Side-chain replacements in an antibody Fv modelled against a bacterial cupin domain-containing protein

Target, cupin domain-containing protein: MKNWPIWEKEVSKFDWEYNGNEECLILDGEVTVETDEGNFKIKPGDFVTFKDGLKCVWDVKKNIRKHYNFK

Starting Fv, with heavy and light chains each numbered sequentially: VH: QVQLVQSGAEVRKPGASTKVSCKASGYTFTGNLFHWVRQAPGQGLEWMGIILLESDYETYAQKLQGRVTMTRDTSTSTVYMELSSLRSEDTAVYYCARLGDIEVFRLKDMAYWGQGTLVTVSS VL: QSVLTQPSSVSGTPGQRVTISCSGSSSDVRLDYVNWYQQLPGTAPKLLIYGNNNRPSGVPDRFSGSKSGTSASLAISGLQSEDEADYYCAALDISLFELVFGGGTKLTVL

All structures and binding effects described here were computed, not measured.

(1) The starting design, as the first lead, received I to L at heavy 50, F to L at heavy 105, Y to F at light 33 and F to M at light 97. Heavy I50 had grazed target L25, and heavy F105 lay against target E37, K51 and L54. Light Y33 hydrogen-bonded to target E30 and contacted K43 and P44, while light F97 covered target L25, L27 and G45. The mutant scored far below the lead and could not be placed reliably. Phenylalanine lacks the hydroxyl for the E30 bond, but no single replacement could be blamed.

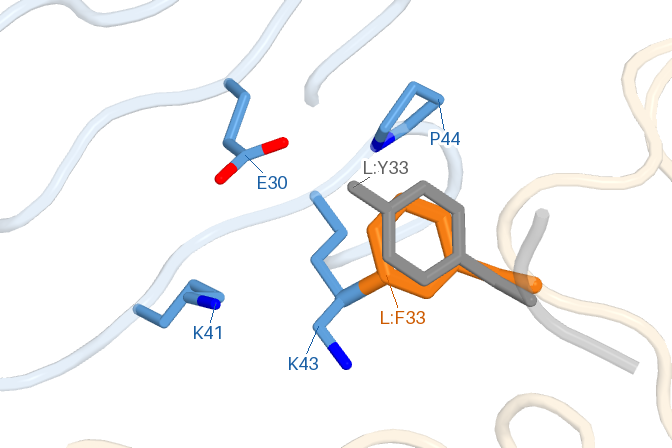
Y to F at light 33 near target E30, K43 and P44, with the old side chain gray, the new one orange and target residues blue. Each close-up shows one of several predicted models, with close polar atoms joined by dashes; some don't hold up in repeat predictions, and the text doesn't count them.

(2) The replacements were L to Y at heavy 33, S to R at heavy 55, F to M at heavy 105 and L to N at light 92. Heavy L33 had contacted target F47, heavy S55 touched target W4 and hydrogen-bonded to E23, heavy F105 met target E37, K51 and L54, and light L92 rested on target P44. Predicted affinity decreased sharply, with no dependable pose. Arginine may have been too long for the serine's niche, among other possibilities.

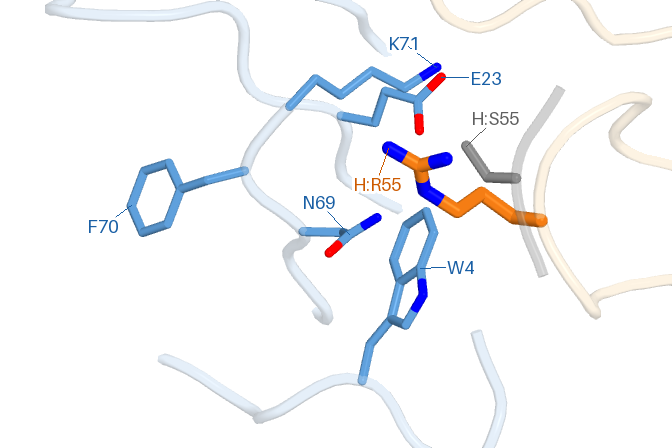
S to R at heavy 55, with target W4, E23 and K71.

(3) This mutant combined Y to N at heavy 57, V to I at heavy 104, D to N at light 32 and Y to D at light 33. Heavy Y57 had spanned target K2, W4, L25 and H67, and heavy V104 contacted target F40 and F50 while pairing backbones with T49. Light D32 brushed target K62, and light Y33 engaged target E30, K43 and P44. The modelled interface deteriorated severely and the pose became uncertain, perhaps partly because asparagine could not replace the broad ring at heavy 57.

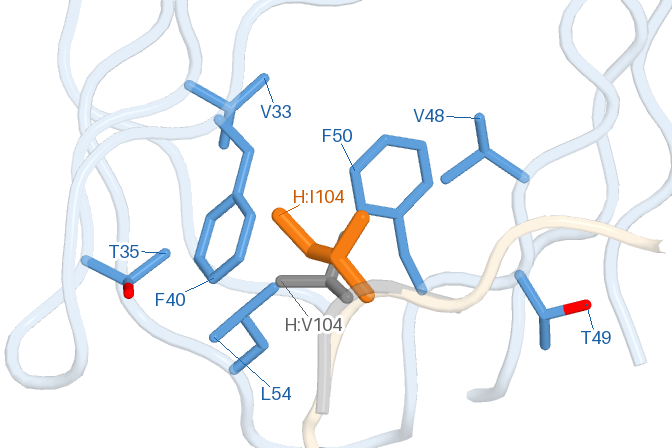
V to I at heavy 104, with target F40, T49 and F50.

(4) Heavy CDR3 received I to G at position 102 and F to L at position 105. I102 had touched target D46 and formed backbone hydrogen bonds with F47 and T49, while F105 lay against target E37, K51 and L54. The mutant scored above the current lead and replaced it. The pose shifted: heavy G102 kept no lasting contact, and heavy L105 now lay against target F47 and paired with its backbone. Heavy V104 gained target D46 and V48 but lost its T49 bond, heavy D56 bonded to target W4, and the salt bridge from heavy E103 to target K51 disappeared. Glycine's flexibility may have let the loop realign along the target strand, although the two replacements were not separated.

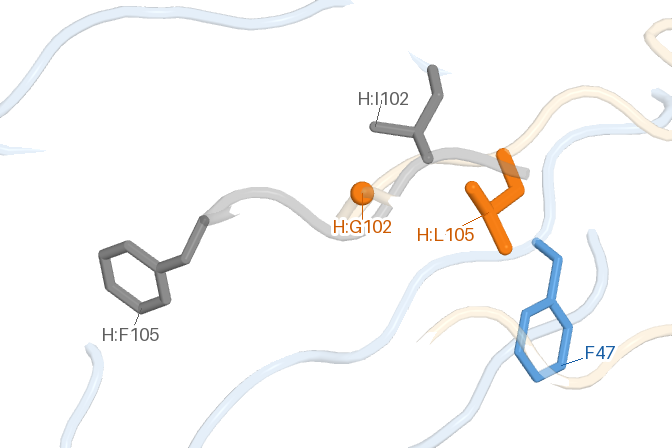
Superposed views of I to G at heavy 102 and F to L at heavy 105, with target F47.

(5) The light chain received Y to D at position 33, in CDR1, and I to T at position 94, in CDR3. Y33 had leaned on target K43, and I94 on target P44. Predicted affinity increased, and both were carried forward. Light D33 formed a salt bridge with K43, while light T94 only skimmed P44. Charge pairing was the likeliest benefit, though the same aspartate had not rescued mutant 3, with its different pose of origin and accompanying replacements.

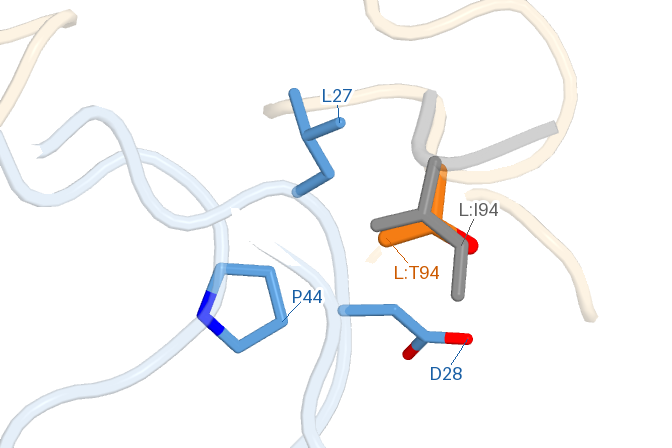
I to T at light 94, with target L27, D28 and P44.

(6) The light-chain replacements were D to N at position 33 and F to W at position 97. D33 had paired with target K43, and F97 covered target L25, I26, L27 and G45. The combination was predicted to impair binding greatly. Neutral N33 lost steady contact with the target, while W97 retained L25 and L27 and hydrogen-bonded to the L27 backbone but gave up I26 and G45. Either the lost charge or the bulkier ring could have been responsible.

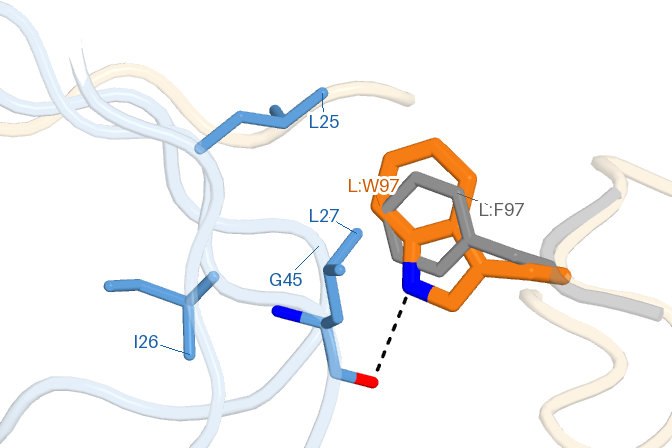
F to W at light 97, with target L25, I26, L27 and G45.

(7) This mutant carried S to L at heavy 55, D to T at heavy 56, L to N at heavy 107 and D to Q at light 33. Heavy S55 had hydrogen-bonded to target E23 and K71, and heavy D56 to target N3 and W4. Heavy L107 lay against target G45 and bonded to its backbone, and light D33 paired with target K43. It scored far below the current lead, without a trustworthy pose. Removing the serine hydroxyl and two negative charges together probably cost too many polar interactions.

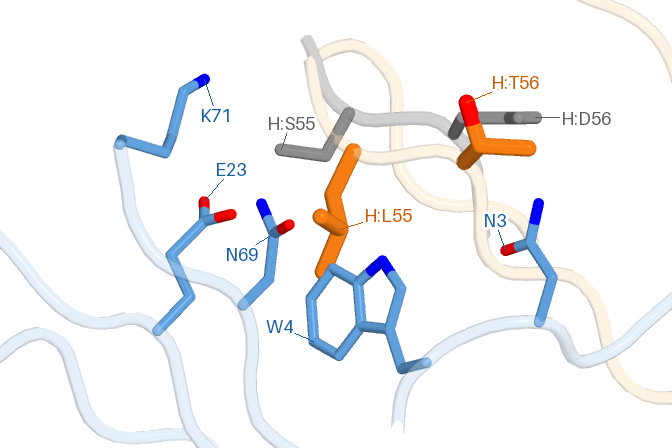
S to L at heavy 55 and D to T at heavy 56, with target N3, W4, E23 and K71.

(8) The replacements were S to N at heavy 55, Y to W at heavy 57, L to F at heavy 105 and F to Y at light 97. The heavy residues had engaged, respectively, target E23 and K71, target W4, L25 and H67, and the target F47 backbone. Light F97 covered target L25 to L27 and G45. Predicted affinity fell steeply, and no clear pose emerged. Every side chain grew, so crowding was a plausible cause.

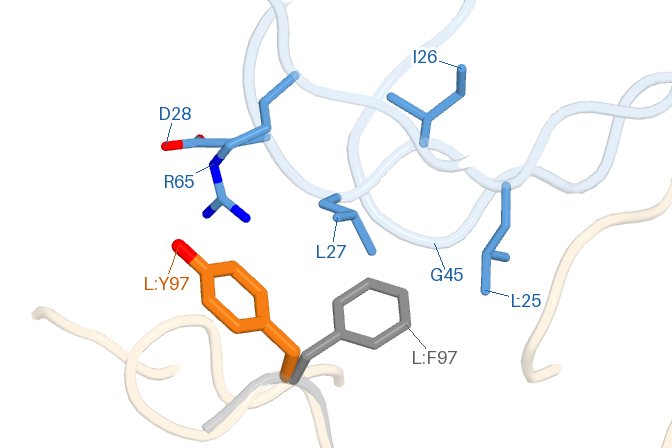
F to Y at light 97, with target L25, I26, L27 and G45.

(9) Heavy CDR3 received V to I at position 104 and L to I at position 107. V104 had contacted target F40 and V48, and L107 sat against target G45 with a backbone hydrogen bond. The mutant scored below the current lead. All these contacts persisted, and heavy I104 also reached target D46, so the contacts did not explain the decline.

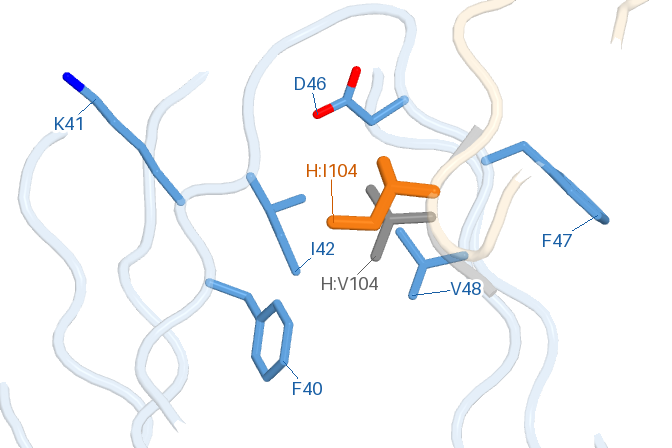
V to I at heavy 104, with target F40, D46 and V48.

(10) This mutant combined I to V at heavy 50, L to F at heavy 52 and 107, and F to T at light 97. Heavy I50 had grazed target L25, heavy L52 contacted target W4 and F47, heavy L107 adjoined target G45, and light F97 covered target L25 to L27 and G45. The modelled interface deteriorated markedly, leaving the pose unresolved. The new rings may have fitted poorly, and threonine offered little nonpolar surface to the target leucines.

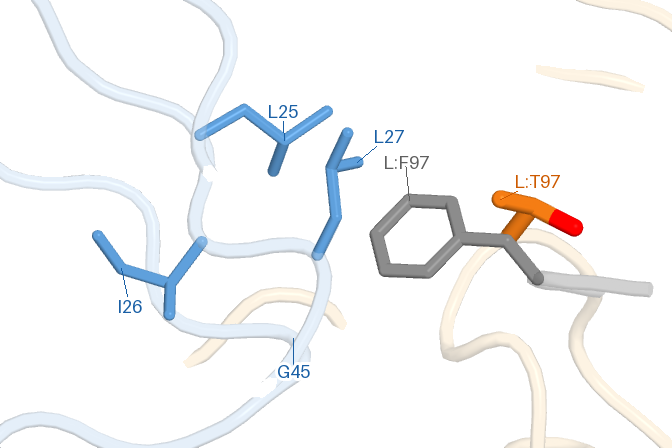
F to T at light 97, with target L25, I26, L27 and G45.

(11) The replacements were S to Q at heavy 55, Y to L at heavy 57, L to F at heavy 107 and R to A at light 30. Heavy S55 had bonded to target E23 and K71, heavy Y57 spanned target W4, L25 and H67, heavy L107 adjoined target G45, and light R30 brushed target P44. These were predicted to impair binding severely, and no reliable complex was obtained. Every mutant with a larger residue at heavy 55 had fared badly, suggesting limited room, but each carried other replacements.

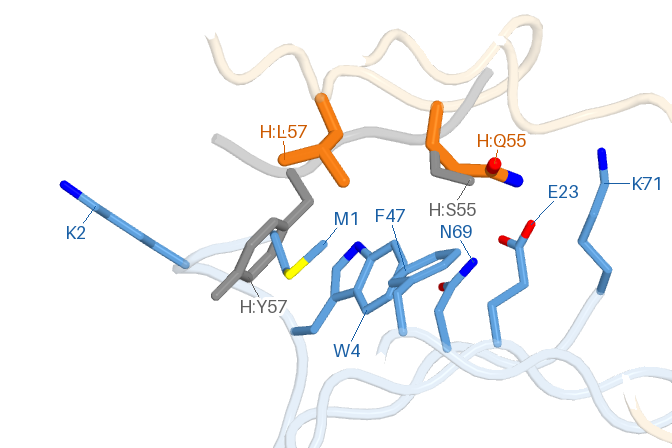
S to Q at heavy 55 and Y to L at heavy 57, with target W4, E23 and K71.

(12) This mutant carried R to N at heavy 106 and F to I at light 97. Heavy R106 had sat near the like-charged target K43, and light F97 covered target L25 to L27 and G45. Predicted affinity was essentially unchanged, and the current lead was kept. Heavy N106 hydrogen-bonded to target D46 and the P44 backbone and touched G45, whereas light I97 retained only L27. New bonds and relief of repulsion may have offset the reduced nonpolar contact.

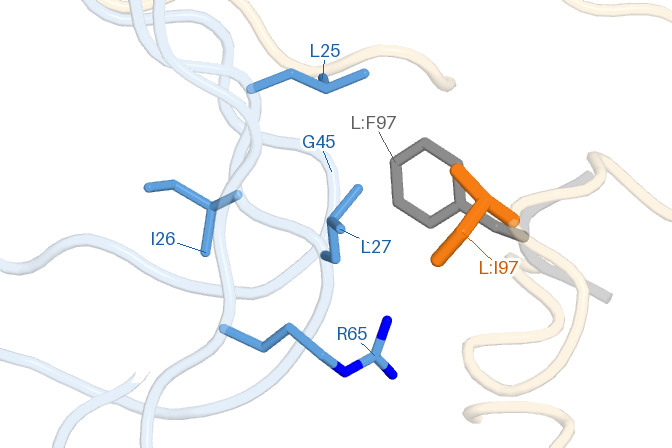
F to I at light 97, with target L25, I26, L27 and G45.

(13) The replacements were L to Q at heavy 52, E to T at heavy 58, R to G at light 30 and L to M at light 92. Heavy L52 had contacted target W4 and F47, and heavy E58 skimmed target M1 and K2. Light R30 brushed target P44, on which light L92 rested. The mutant scored far below the current lead and had no well-defined pose. Polar glutamine may have suited the two aromatic rings poorly, though its effect was not isolated.

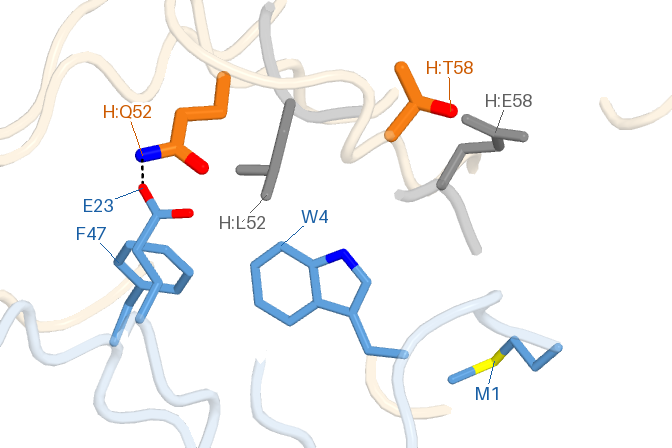
L to Q at heavy 52 and E to T at heavy 58, with target M1, W4 and F47.

(14) This mutant combined T to S at heavy 28, L to V at heavy 99, G to L at heavy 100 and D to N at light 32. None of the old residues had consistently touched the target. The modelled interface improved, and the mutant became the current lead. The new residues likewise made no lasting contact. Elsewhere, heavy S55 regained target W4 and heavy V104 regained target D46, while heavy L33 left target F47 and the bonds from heavy D56 to target N3 and heavy E103 to target T49 were lost. The benefit was presumably indirect, perhaps through the shape of heavy CDR3.

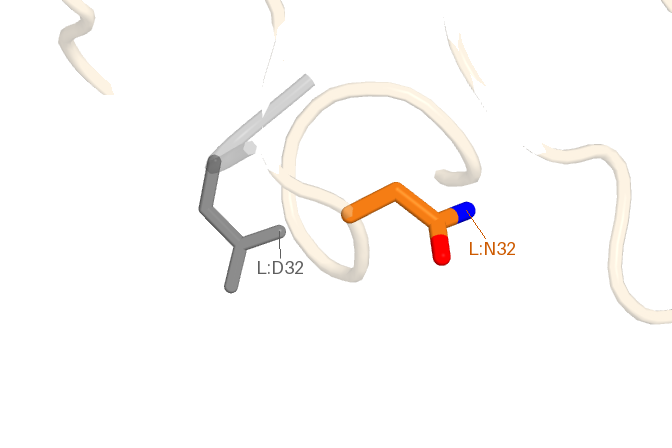
Superposed views of D to N at light 32, with no target residue close enough to be drawn.

(15) Light CDR3 received L to V at position 92 and T to K at position 94. Both old residues had rested against target P44. Predicted affinity decreased greatly, and the current lead was retained. Light K94 still contacted P44, but light V92 did not, suggesting that valine was too short, although a penalty from the lysine could not be excluded.

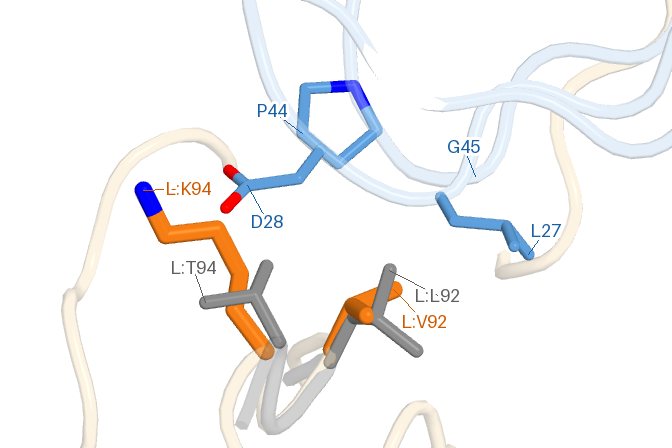
L to V at light 92 and T to K at light 94, with target L27, D28 and P44.

Mutant 14 was the best design overall, scoring far above the start with a confidently predicted interface. It retained the replacements from mutants 4, 5 and 14.

Final Fv: VH: QVQLVQSGAEVRKPGASTKVSCKASGYSFTGNLFHWVRQAPGQGLEWMGIILLESDYETYAQKLQGRVTMTRDTSTSTVYMELSSLRSEDTAVYYCARVLDGEVLRLKDMAYWGQGTLVTVSS VL: QSVLTQPSSVSGTPGQRVTISCSGSSSDVRLNDVNWYQQLPGTAPKLLIYGNNNRPSGVPDRFSGSKSGTSASLAISGLQSEDEADYYCAALDTSLFELVFGGGTKLTVL

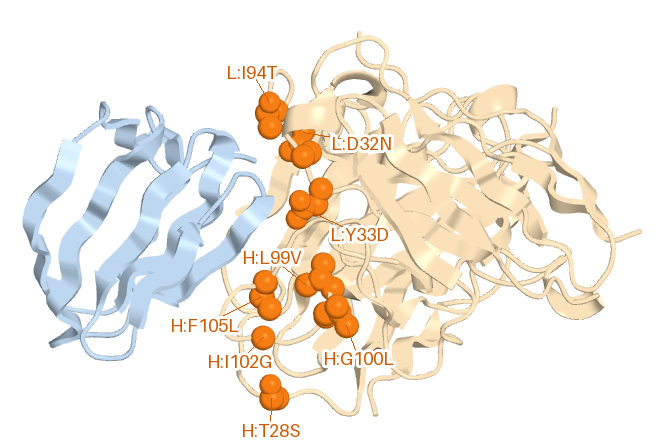
The final complex, with the target pale blue, the binder pale orange and side chains differing from the start as orange spheres.

For this target, the predictions favored a heavy CDR3 that paired backbones with target G45 and F47 through leucines at heavy 107 and 105, supported by glycine at heavy 102 and valine at heavy 104 against target V48. In the final model heavy R106 formed a salt bridge with target D46, though asparagine had been tolerated there in an earlier lead. Around target W4, they favored nonpolar heavy L52, aromatic heavy Y57, and small, polar heavy S55 bonding to target E23 and K71. On the light chain, they favored an acidic residue at 33 facing target K43, leucine at 92 against target P44, and a nonpolar side chain at 97, phenylalanine in the best design, over target L25 and L27.

The predictions argued against enlarging heavy 55, putting rings at heavy 52 or 107, neutralizing light 33, shortening light 92 and placing polar groups at light 97. Because every mutant carried several replacements, these preferences remained inferences from combinations.